# Tuning a minibinder against a Methylosinus DUF559 protein

Our target is a DUF559 domain-containing protein from Methylosinus.

Target sequence: MRSNDKLRRFRLETARRLRANATSAEQRLWQNLDRVPLLRTHFRRQAPIGPYVVDFACLSRKLLIEIDGPSHTEEGAQERDLARTRWLENEGYRILRFWNHEVFENIDGVLDTIYAALYGSLGVEPKAASADRKD

Starting binder: EEDEEEDEEESEEEEEKRLRRDLKKMVKRMKKAAKKLKKRIKTSSDPERLRRWLKRAERIIAKFGDPEITSEEVEKAESKIALFLYLLERLLRQ

Here is the predicted structure of the unmutated complex.
Amino acid sequence: MRSNDKLRRFRLETARRLRANATSAEQRLWQNLDRVPLLRTHFRRQAPIGPYVVDFACLSRKLLIEIDGPSHTEEGAQERDLARTRWLENEGYRILRFWNHEVFENIDGVLDTIYAALYGSLGVEPKAASADRKD
Amino acid sequence: EEDEEEDEEESEEEEEKRLRRDLKKMVKRMKKAAKKLKKRIKTSSDPERLRRWLKRAERIIAKFGDPEITSEEVEKAESKIALFLYLLERLLRQ
């Protein structure tokens, strides 16, 4: 019981530090993420999930989003990324990863991918969207 | 001081309040998009296509702006409304 409180406090403190150091790419996605309409749920930033803190999480939909910056090309990053992904997927989460440059240069594509993860494929979507494709 | 997200374990009452708030936001966004669509129609090379978008937007606004709409009705239509709004707003940003 006491050990669970200490772990939770450590995770909360870590999340606080990461939010203070959020990258400009994370800020850009956060500012645009509400373009994907949601009911009764939301994304949260720097969400503690198990031993990890993820950039964005929609917990009710078990969807996680990570924005990979230069640190993901550093030594040991591949091993940490694999362990992180394996653990999160074993917990039932789906993980979307985007590079910083994708967020800056192709925010529409990033949001399309997030939308598809939440609602299904975009290109063969409900009749409302297809009604405008009879060119 | 804890830095936890408040929405991790919401009660049914809190979930209903969130649904209503989100629905109001979605309807407001649809109204804004409809206004922009009306302007776009005036200068469009294909106004009839845009008028069909407008008619659908107006039907959604009327139905989902009705205070008597049930949570069940909203849930059944969520993905279709979300897709339409997402695509409409994207169209208007082009």

Every structure and binding outcome you will meet here is computed, and none has been measured.

## Step 1. Positions 4, 19, 29 and 78

We begin by changing the binder's glutamate 4 to lysine, leucine 19 to glycine, arginine 29 to glutamine and glutamate 78 to isoleucine. Glu4 has no steady partner. In the first helix, Leu19 rests against target Leu39 and Arg40, and Arg29 hydrogen-bonds to the target backbone at Asp34 and Arg35. In the third helix, Glu78 contacts target Leu39, Arg61 and Tyr119.

Following these mutations, the complex is predicted to be less stable. No reliable arrangement emerges and we cannot single out a cause, so we keep the starting binder.

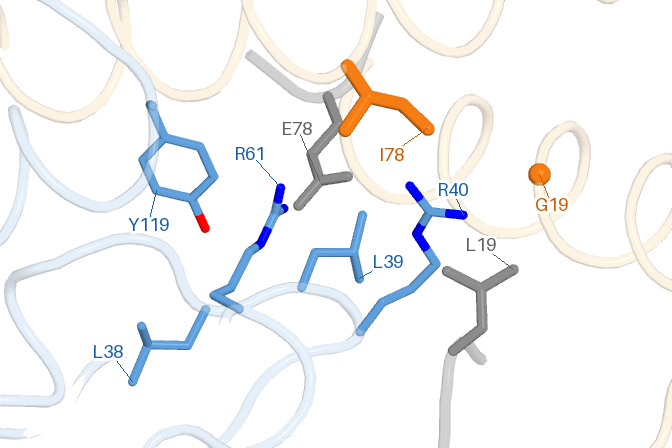
Glutamate 78 to isoleucine and leucine 19 to glycine, with old side chains gray, new ones orange, and target residues including Leu39, Arg40, Arg61 and Tyr119 blue. Throughout, dashed lines are the polar contacts of just the one model drawn; the discussion ignores those that don't recur across predictions.

## Step 2. Position 19

Now try leucine 19 to phenylalanine, again beside target Leu39 and Arg40. Assuming the binder acquires this ring, the complex should be about as stable as before. Phe19 touches only Arg40, so the extra bulk seems to buy nothing. Leucine stays.

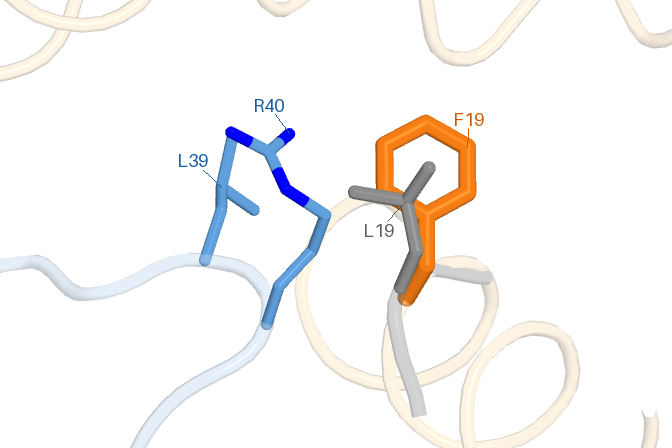
Leucine 19 to phenylalanine, beside target Leu39 and Arg40.

## Step 3. Position 78

Next comes glutamate 78 to phenylalanine. The glutamate forms a salt bridge with target Arg61, and both touches and hydrogen-bonds to Leu39 and Tyr119.

If I had to sum up the prediction in a word, it'd be better. The ring lies across target Pro37, Leu38 and Leu39, and covering this hydrophobic loop plausibly outweighs the lost polar bonds. This becomes our working design.

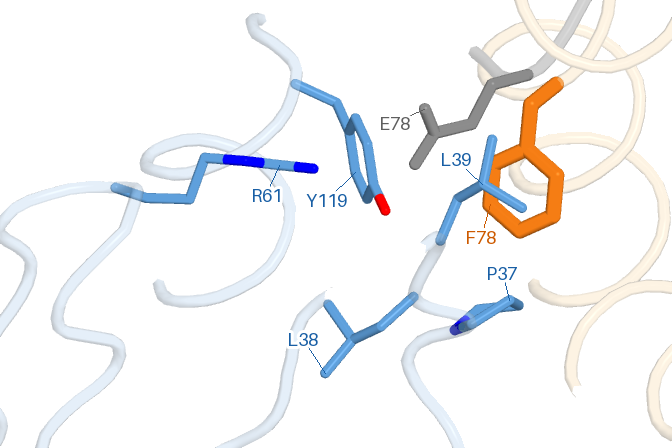
Glutamate 78 to phenylalanine, with target Pro37, Leu38, Leu39, Arg61 and Tyr119.

## Step 4. Position 18

We change arginine 18 to asparagine, where the first helix leans on target Arg40. Predicted binding after this mutation remains comparable. The binder moves, but Asn18 still touches Arg40, suggesting that this contact needs no positive charge. We keep arginine.

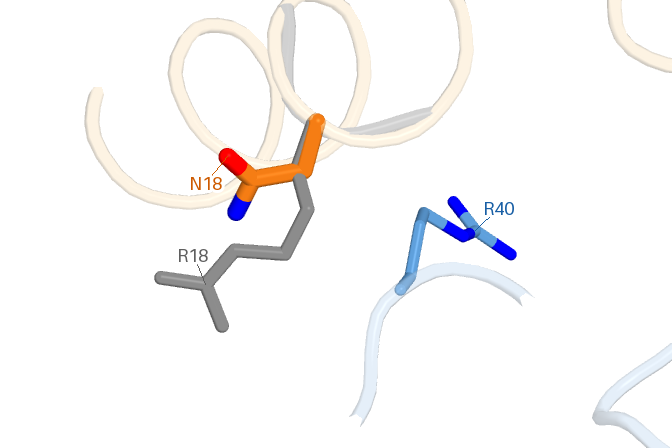
Arginine 18 to asparagine, superimposed beside target Arg40.

## Step 5. Position 79

Consider serine 79 to arginine, at a third-helix site touching target Tyr119. This variant's predicted engagement with the target intensifies. Arg79 keeps that contact and adds a hydrogen bond to the Tyr119 backbone, while binder Phe78 now reaches the same tyrosine. Arginine's length and hydrogen-bond donors probably suit this end of the target helix. We carry it forward.

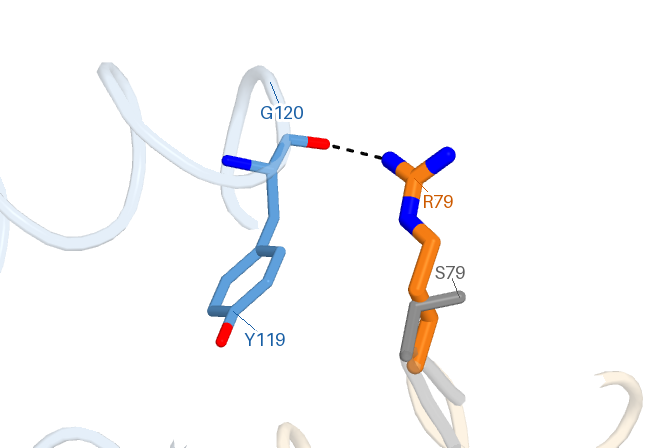
Serine 79 to arginine, near target Tyr119 and Gly120.

## Step 6. Position 78

What about phenylalanine 78 to glutamate, with Arg79 next door? The ring currently covers target Pro37, Leu38, Leu39 and Tyr119.

As for this mutation, the modelled binder ends up binding worse. It settles differently, with Glu78 touching Leu39 and pairing with target Arg40 instead of Arg61. In this setting, that salt bridge apparently cannot repay the lost packing. Phe78 stays.

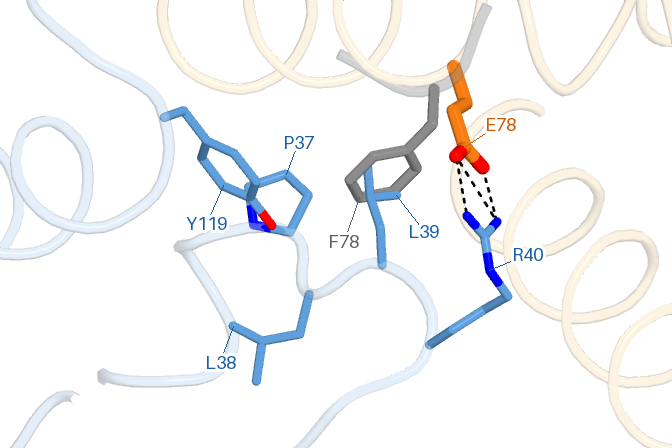
Phenylalanine 78 to glutamate, with target Pro37 through Arg40 and Tyr119.

## Step 7. Position 82

One helical turn along, we try alanine 82 to threonine, against target Pro37. Following this mutation, the predicted complex is far less stable.

Thr82 still touches Pro37, and its backbone bonds to target Tyr115. But the binder is displaced: its Phe78 leaves target Tyr119, and its Asp22 loses a bond to the Arg40 backbone. Perhaps a branched side chain is crowded beside the ring. We keep alanine.

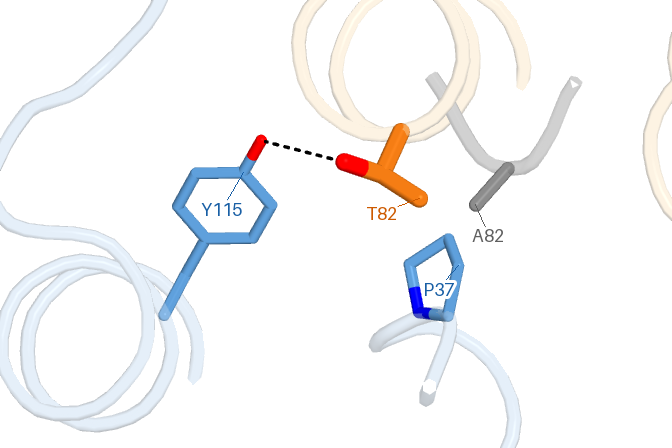
Alanine 82 to threonine, near target Pro37 and Tyr115.

## Step 8. Positions 10, 56, 78 and 82

Here we combine glutamate 10 to leucine, arginine 56 to lysine, phenylalanine 78 to glutamate and alanine 82 to threonine. The first two have no steady target contacts. Phe78 covers the target's Pro37 loop and Tyr119, and Ala82 touches Pro37.

Assuming the binder acquires all four, the complex is expected to be more stable. Glu78 recovers its salt bridge with target Arg61 and its hydrogen bond to Tyr119. Thr82 nestles against target Pro37, Tyr115 and Tyr119, hydrogen-bonding to Tyr115. Leu10 and Lys56 stay clear of the target.

Notice that Glu78 and Thr82 each lost ground alone. They may fit as a pair, although we cannot exclude a contribution from the other two mutations. All four enter the working design.

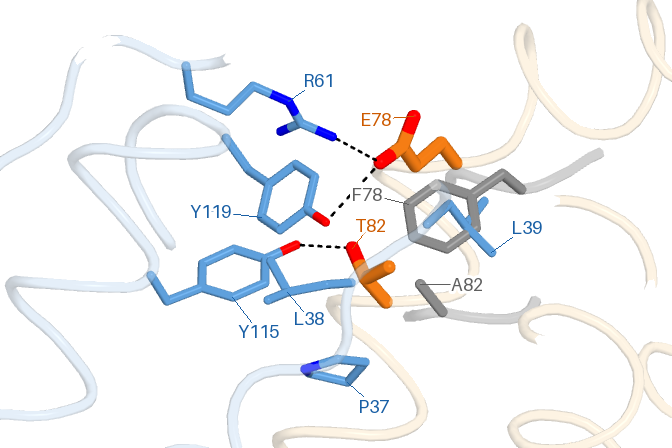
Phenylalanine 78 to glutamate and alanine 82 to threonine, with target Pro37, Leu39, Arg61, Tyr115 and Tyr119.

## Step 9. Position 79

Now take arginine 79 to serine. The arginine lies along target Tyr119 and hydrogen-bonds to the backbone there and at Ser121, while its own backbone bonds to Tyr115.

My short verdict on the prediction would be much worse. Only the Tyr115 bond survives, and binder Glu78 also loses its bond to Tyr119. Serine is presumably too short for this job, so Arg79 stays.

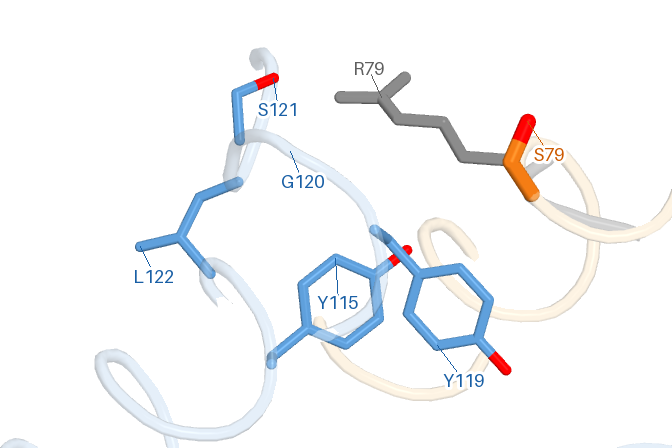
Arginine 79 to serine, with target Tyr115 and Tyr119 through Leu122.

## Step 10. Position 75

We try glutamate 75 to aspartate, shortening a third-helix acid that touches target Arg40 and forms a salt bridge with it. Computed binding after this mutation improves.

The salt bridge persists, and the binder's Arg18 and Arg29 gain hydrogen bonds to the target backbone at Arg40 and Arg35, respectively. The shorter acid may let the first helix sit more snugly. We adopt Asp75.

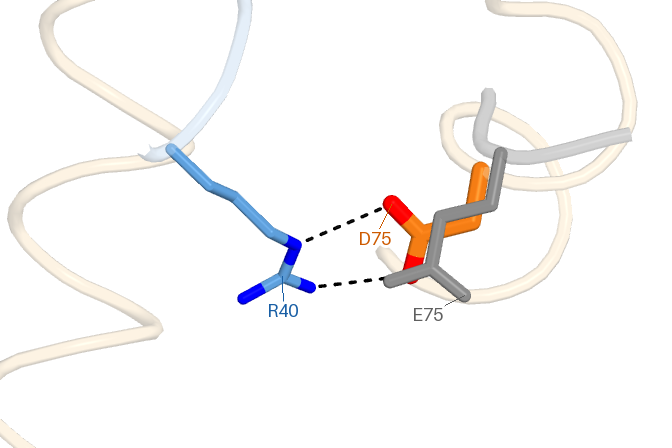
Glutamate 75 to aspartate, beside target Arg40.

## Step 11. Positions 29, 44, 78 and 90

This step brings arginine 29 to phenylalanine, serine 44 to glutamate, glutamate 78 to phenylalanine and arginine 90 to histidine. Ser44 has no steady partner. Arg29 bonds to the target backbone at Asp34 and Arg35, Glu78 holds target Leu39, Arg61 and Tyr119, and Arg90 touches target Asp108 and pairs with Asp112.

The variant's predicted engagement fades sharply, and the binder has no dependable placement. Losing several polar anchors could explain it, as could putting Phe78 beside Thr82 again. We keep none of these.

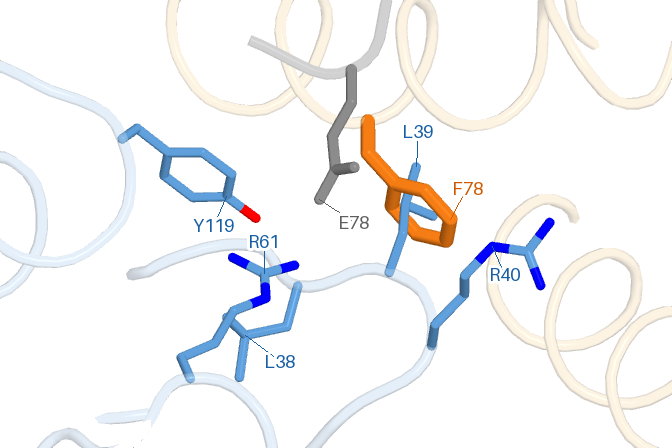
Glutamate 78 to phenylalanine, overlaid on the earlier complex near target Leu39, Arg61 and Tyr119.

## Step 12. Position 80

Next is lysine 80 to glutamate, at a third-helix site with no steady target contact. With this charge reversal, the modelled binder ends up binding far worse.

Glu80 finds no partner either, yet the binder slides, loosening its first helix from target Leu39 and Arg40. The local contacts don't explain why. Lysine stays.

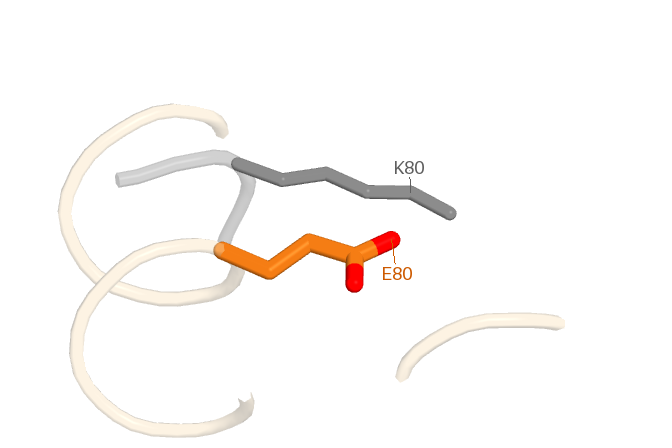
Lysine 80 to glutamate, superimposed, with no target residue near enough to draw.

## Step 13. Positions 3, 50, 79 and 85

We combine aspartate 3 to tyrosine, leucine 50 to isoleucine, arginine 79 to lysine and leucine 85 to isoleucine. The first two make no steady target contact. Arg79 engages target Tyr115, Tyr119 and Ser121, and Leu85 touches target Pro37.

Following these mutations, the computed complex is far less stable. The binder moves, Ile85 keeps Pro37, and Lys79 keeps both tyrosines but misses Ser121. Lysine may lack arginine's ability to span backbone sites, but no mutation is isolated here. We discard the set.

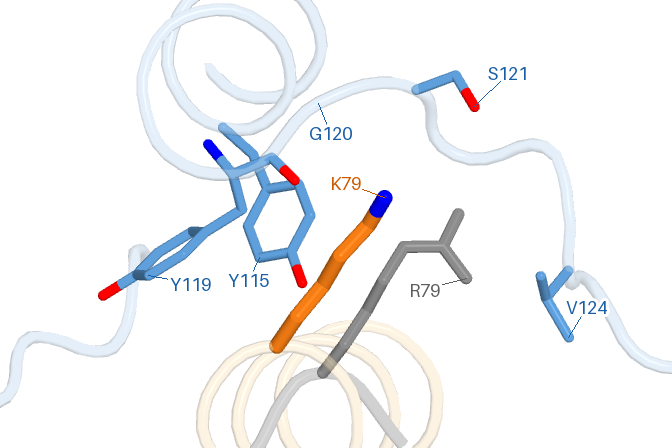
Arginine 79 to lysine, with target Tyr115, Tyr119 and Ser121.

## Step 14. Position 16

In the first helix, we change glutamate 16 to lysine, where the acid only grazes target Arg40. Assuming the binder acquires it, we expect a less stable complex. Lys16 has no steady partner, and the binder's Leu19 and Met26 lose target Leu39 and Pro37, respectively. A positive charge near Arg40 may be unwelcome. Glutamate stays.

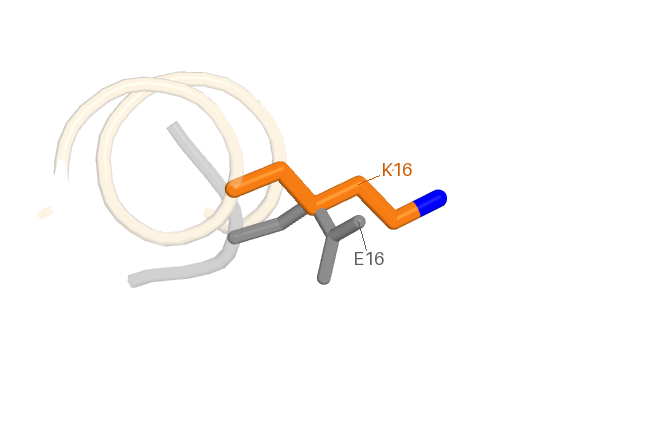
Glutamate 16 to lysine, with no target residue within drawing range.

## Step 15. Position 52

In the second helix, we try arginine 52 to phenylalanine, at a site just brushing target Ala131. Summed up briefly, the prediction is much worse. The binder docks differently, with Phe52 against target Pro126. The exposed ring may favor a competing, poorer arrangement. We keep arginine.

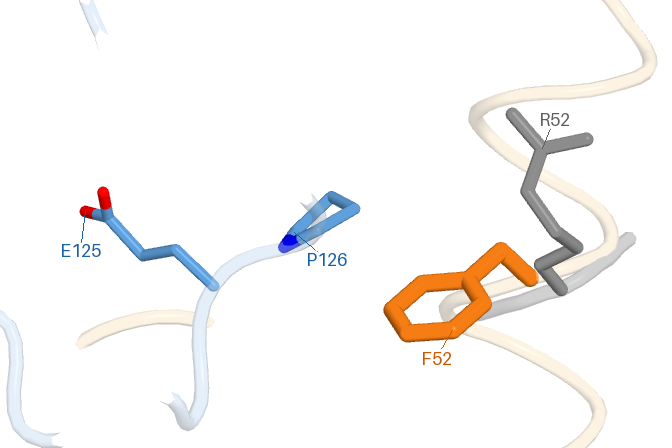
Arginine 52 to phenylalanine, superimposed near target Glu125 and Pro126.

## Step 16. Position 82

Now consider threonine 82 to asparagine. Threonine touches target Pro37 and Tyr119 and hydrogen-bonds to Tyr115. Predicted binding after this mutation deteriorates severely, leaving no trustworthy model of the complex. Asparagine can hydrogen-bond too, but it is longer and lacks the methyl group that alanine and threonine offer this largely hydrophobic spot. That may be the trouble, and Thr82 stays.

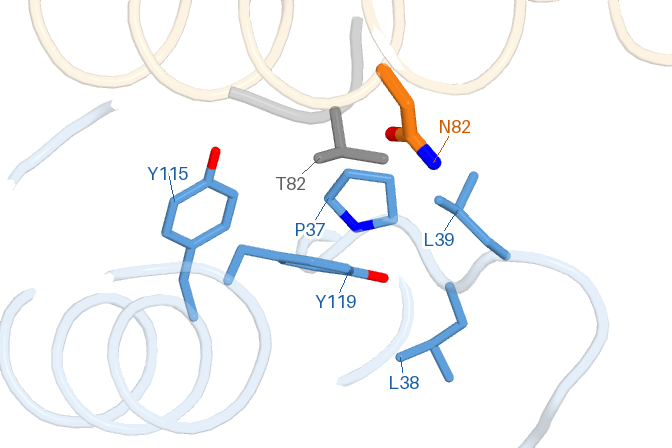
Threonine 82 to asparagine, with target Pro37, Tyr115 and Tyr119.

## Step 17. Position 87

We change leucine 87 to valine, a third-helix residue that scarcely reaches target Ala129. This variant's engagement is predicted to fade greatly. Val87 meets target Tyr115, but the binder repositions, and its Arg18 and Asp22 lose their bonds to target Arg40. Valine is less comfortable in helices, which might contribute. We retain leucine.

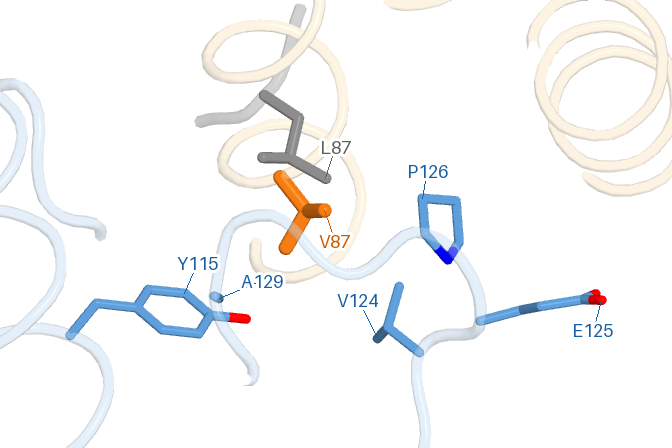
Leucine 87 to valine, near target Tyr115, Pro126 and Ala129.

## Step 18. Positions 6, 29, 49 and 83

Here we have glutamate 6 to proline, arginine 29 to lysine, arginine 49 to lysine and leucine 83 to methionine. Glu6 has no steady partner, and Arg49 skims target Ala131. Arg29 bonds to the target backbone at Asp34 and Arg35, and Leu83 rests against target Tyr115.

As for this combination, the binder ends up binding worse in the model. It shifts, Lys29 trades its hydrogen bonds for contact with target Leu39, and Met83 keeps only a backbone bond to Tyr115. Either loss could matter. The working design stands.

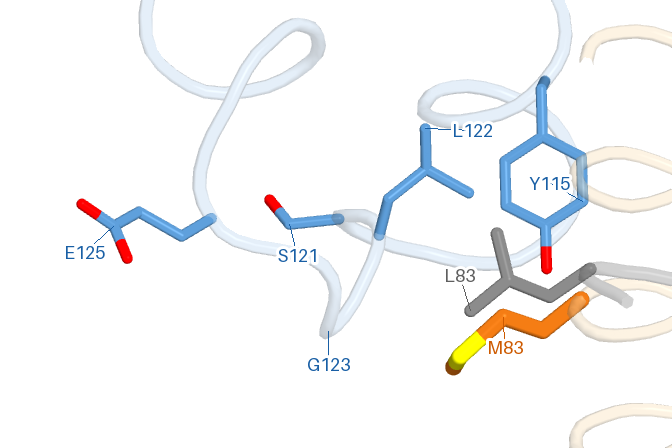
Leucine 83 to methionine, near target Tyr115 and Leu122.

## Step 19. Position 79

We try arginine 79 to tyrosine, where arginine lies along target Tyr119 and bonds to Tyr115, Tyr119 and Ser121. Following this mutation, the complex is predicted to be less stable. The ring still touches Tyr119, but those hydrogen bonds vanish, so packing alone seems insufficient. Arginine stays.

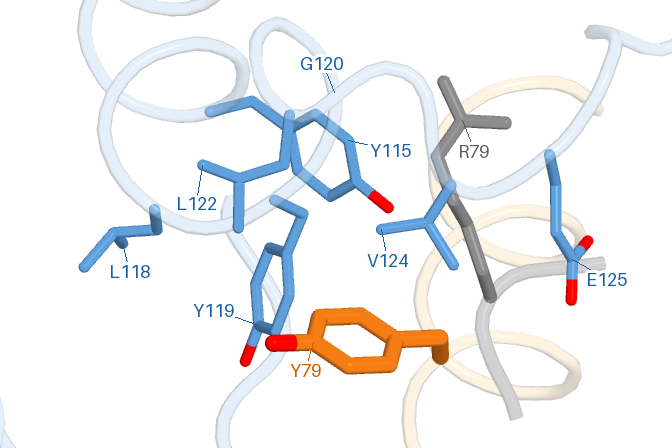
Arginine 79 to tyrosine, with target Tyr115, Tyr119 and Leu122.

## What this target wants

Our best design comes from step 10, with far better predicted binding than the start and a confidently modelled interface. Its new residues are Leu10, Lys56, Asp75, Arg79 and Thr82, and position 78 is glutamate again.

Final binder: EEDEEEDEELSEEEEEKRLRRDLKKMVKRMKKAAKKLKKRIKTSSDPERLRRWLKKAERIIAKFGDPEITSEEVDKAERKITLFLYLLERLLRQ

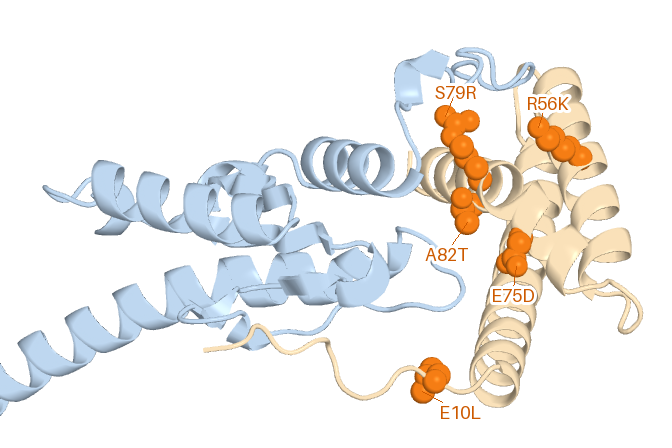
The whole final complex, with the target pale blue, the binder pale orange and the changed side chains as orange spheres.

The predictions favor a binder whose third helix spans the target's Pro37 loop and its Tyr115 and Tyr119. They prefer a short acid at binder position 75 for target Arg40, and arginine at 79 for the backbone at Tyr119 and Ser121. Choose binder positions 78 and 82 together: phenylalanine suits alanine, while the best design pairs glutamate, reaching target Arg61, with threonine, bonding to Tyr115.

Further along, binder Leu83 and Leu85 supply hydrophobic contacts, Tyr86 spans target Pro37, Leu111 and Tyr115, and Arg90 pairs with target Asp112. In the first helix, Leu19 and Met26 cover target Leu39, while Arg18, Asp22 and Arg29 bond to the target backbone. None of these is shown to be essential alone, and positions 18 and 19 tolerate some change.

The predictions argue against serine or tyrosine at binder position 79, asparagine at 82, valine at 87, phenylalanine at 52, and charge reversals at 16 or 80. Those last four sites hardly touch the target, so even residues outside the main interface deserve care.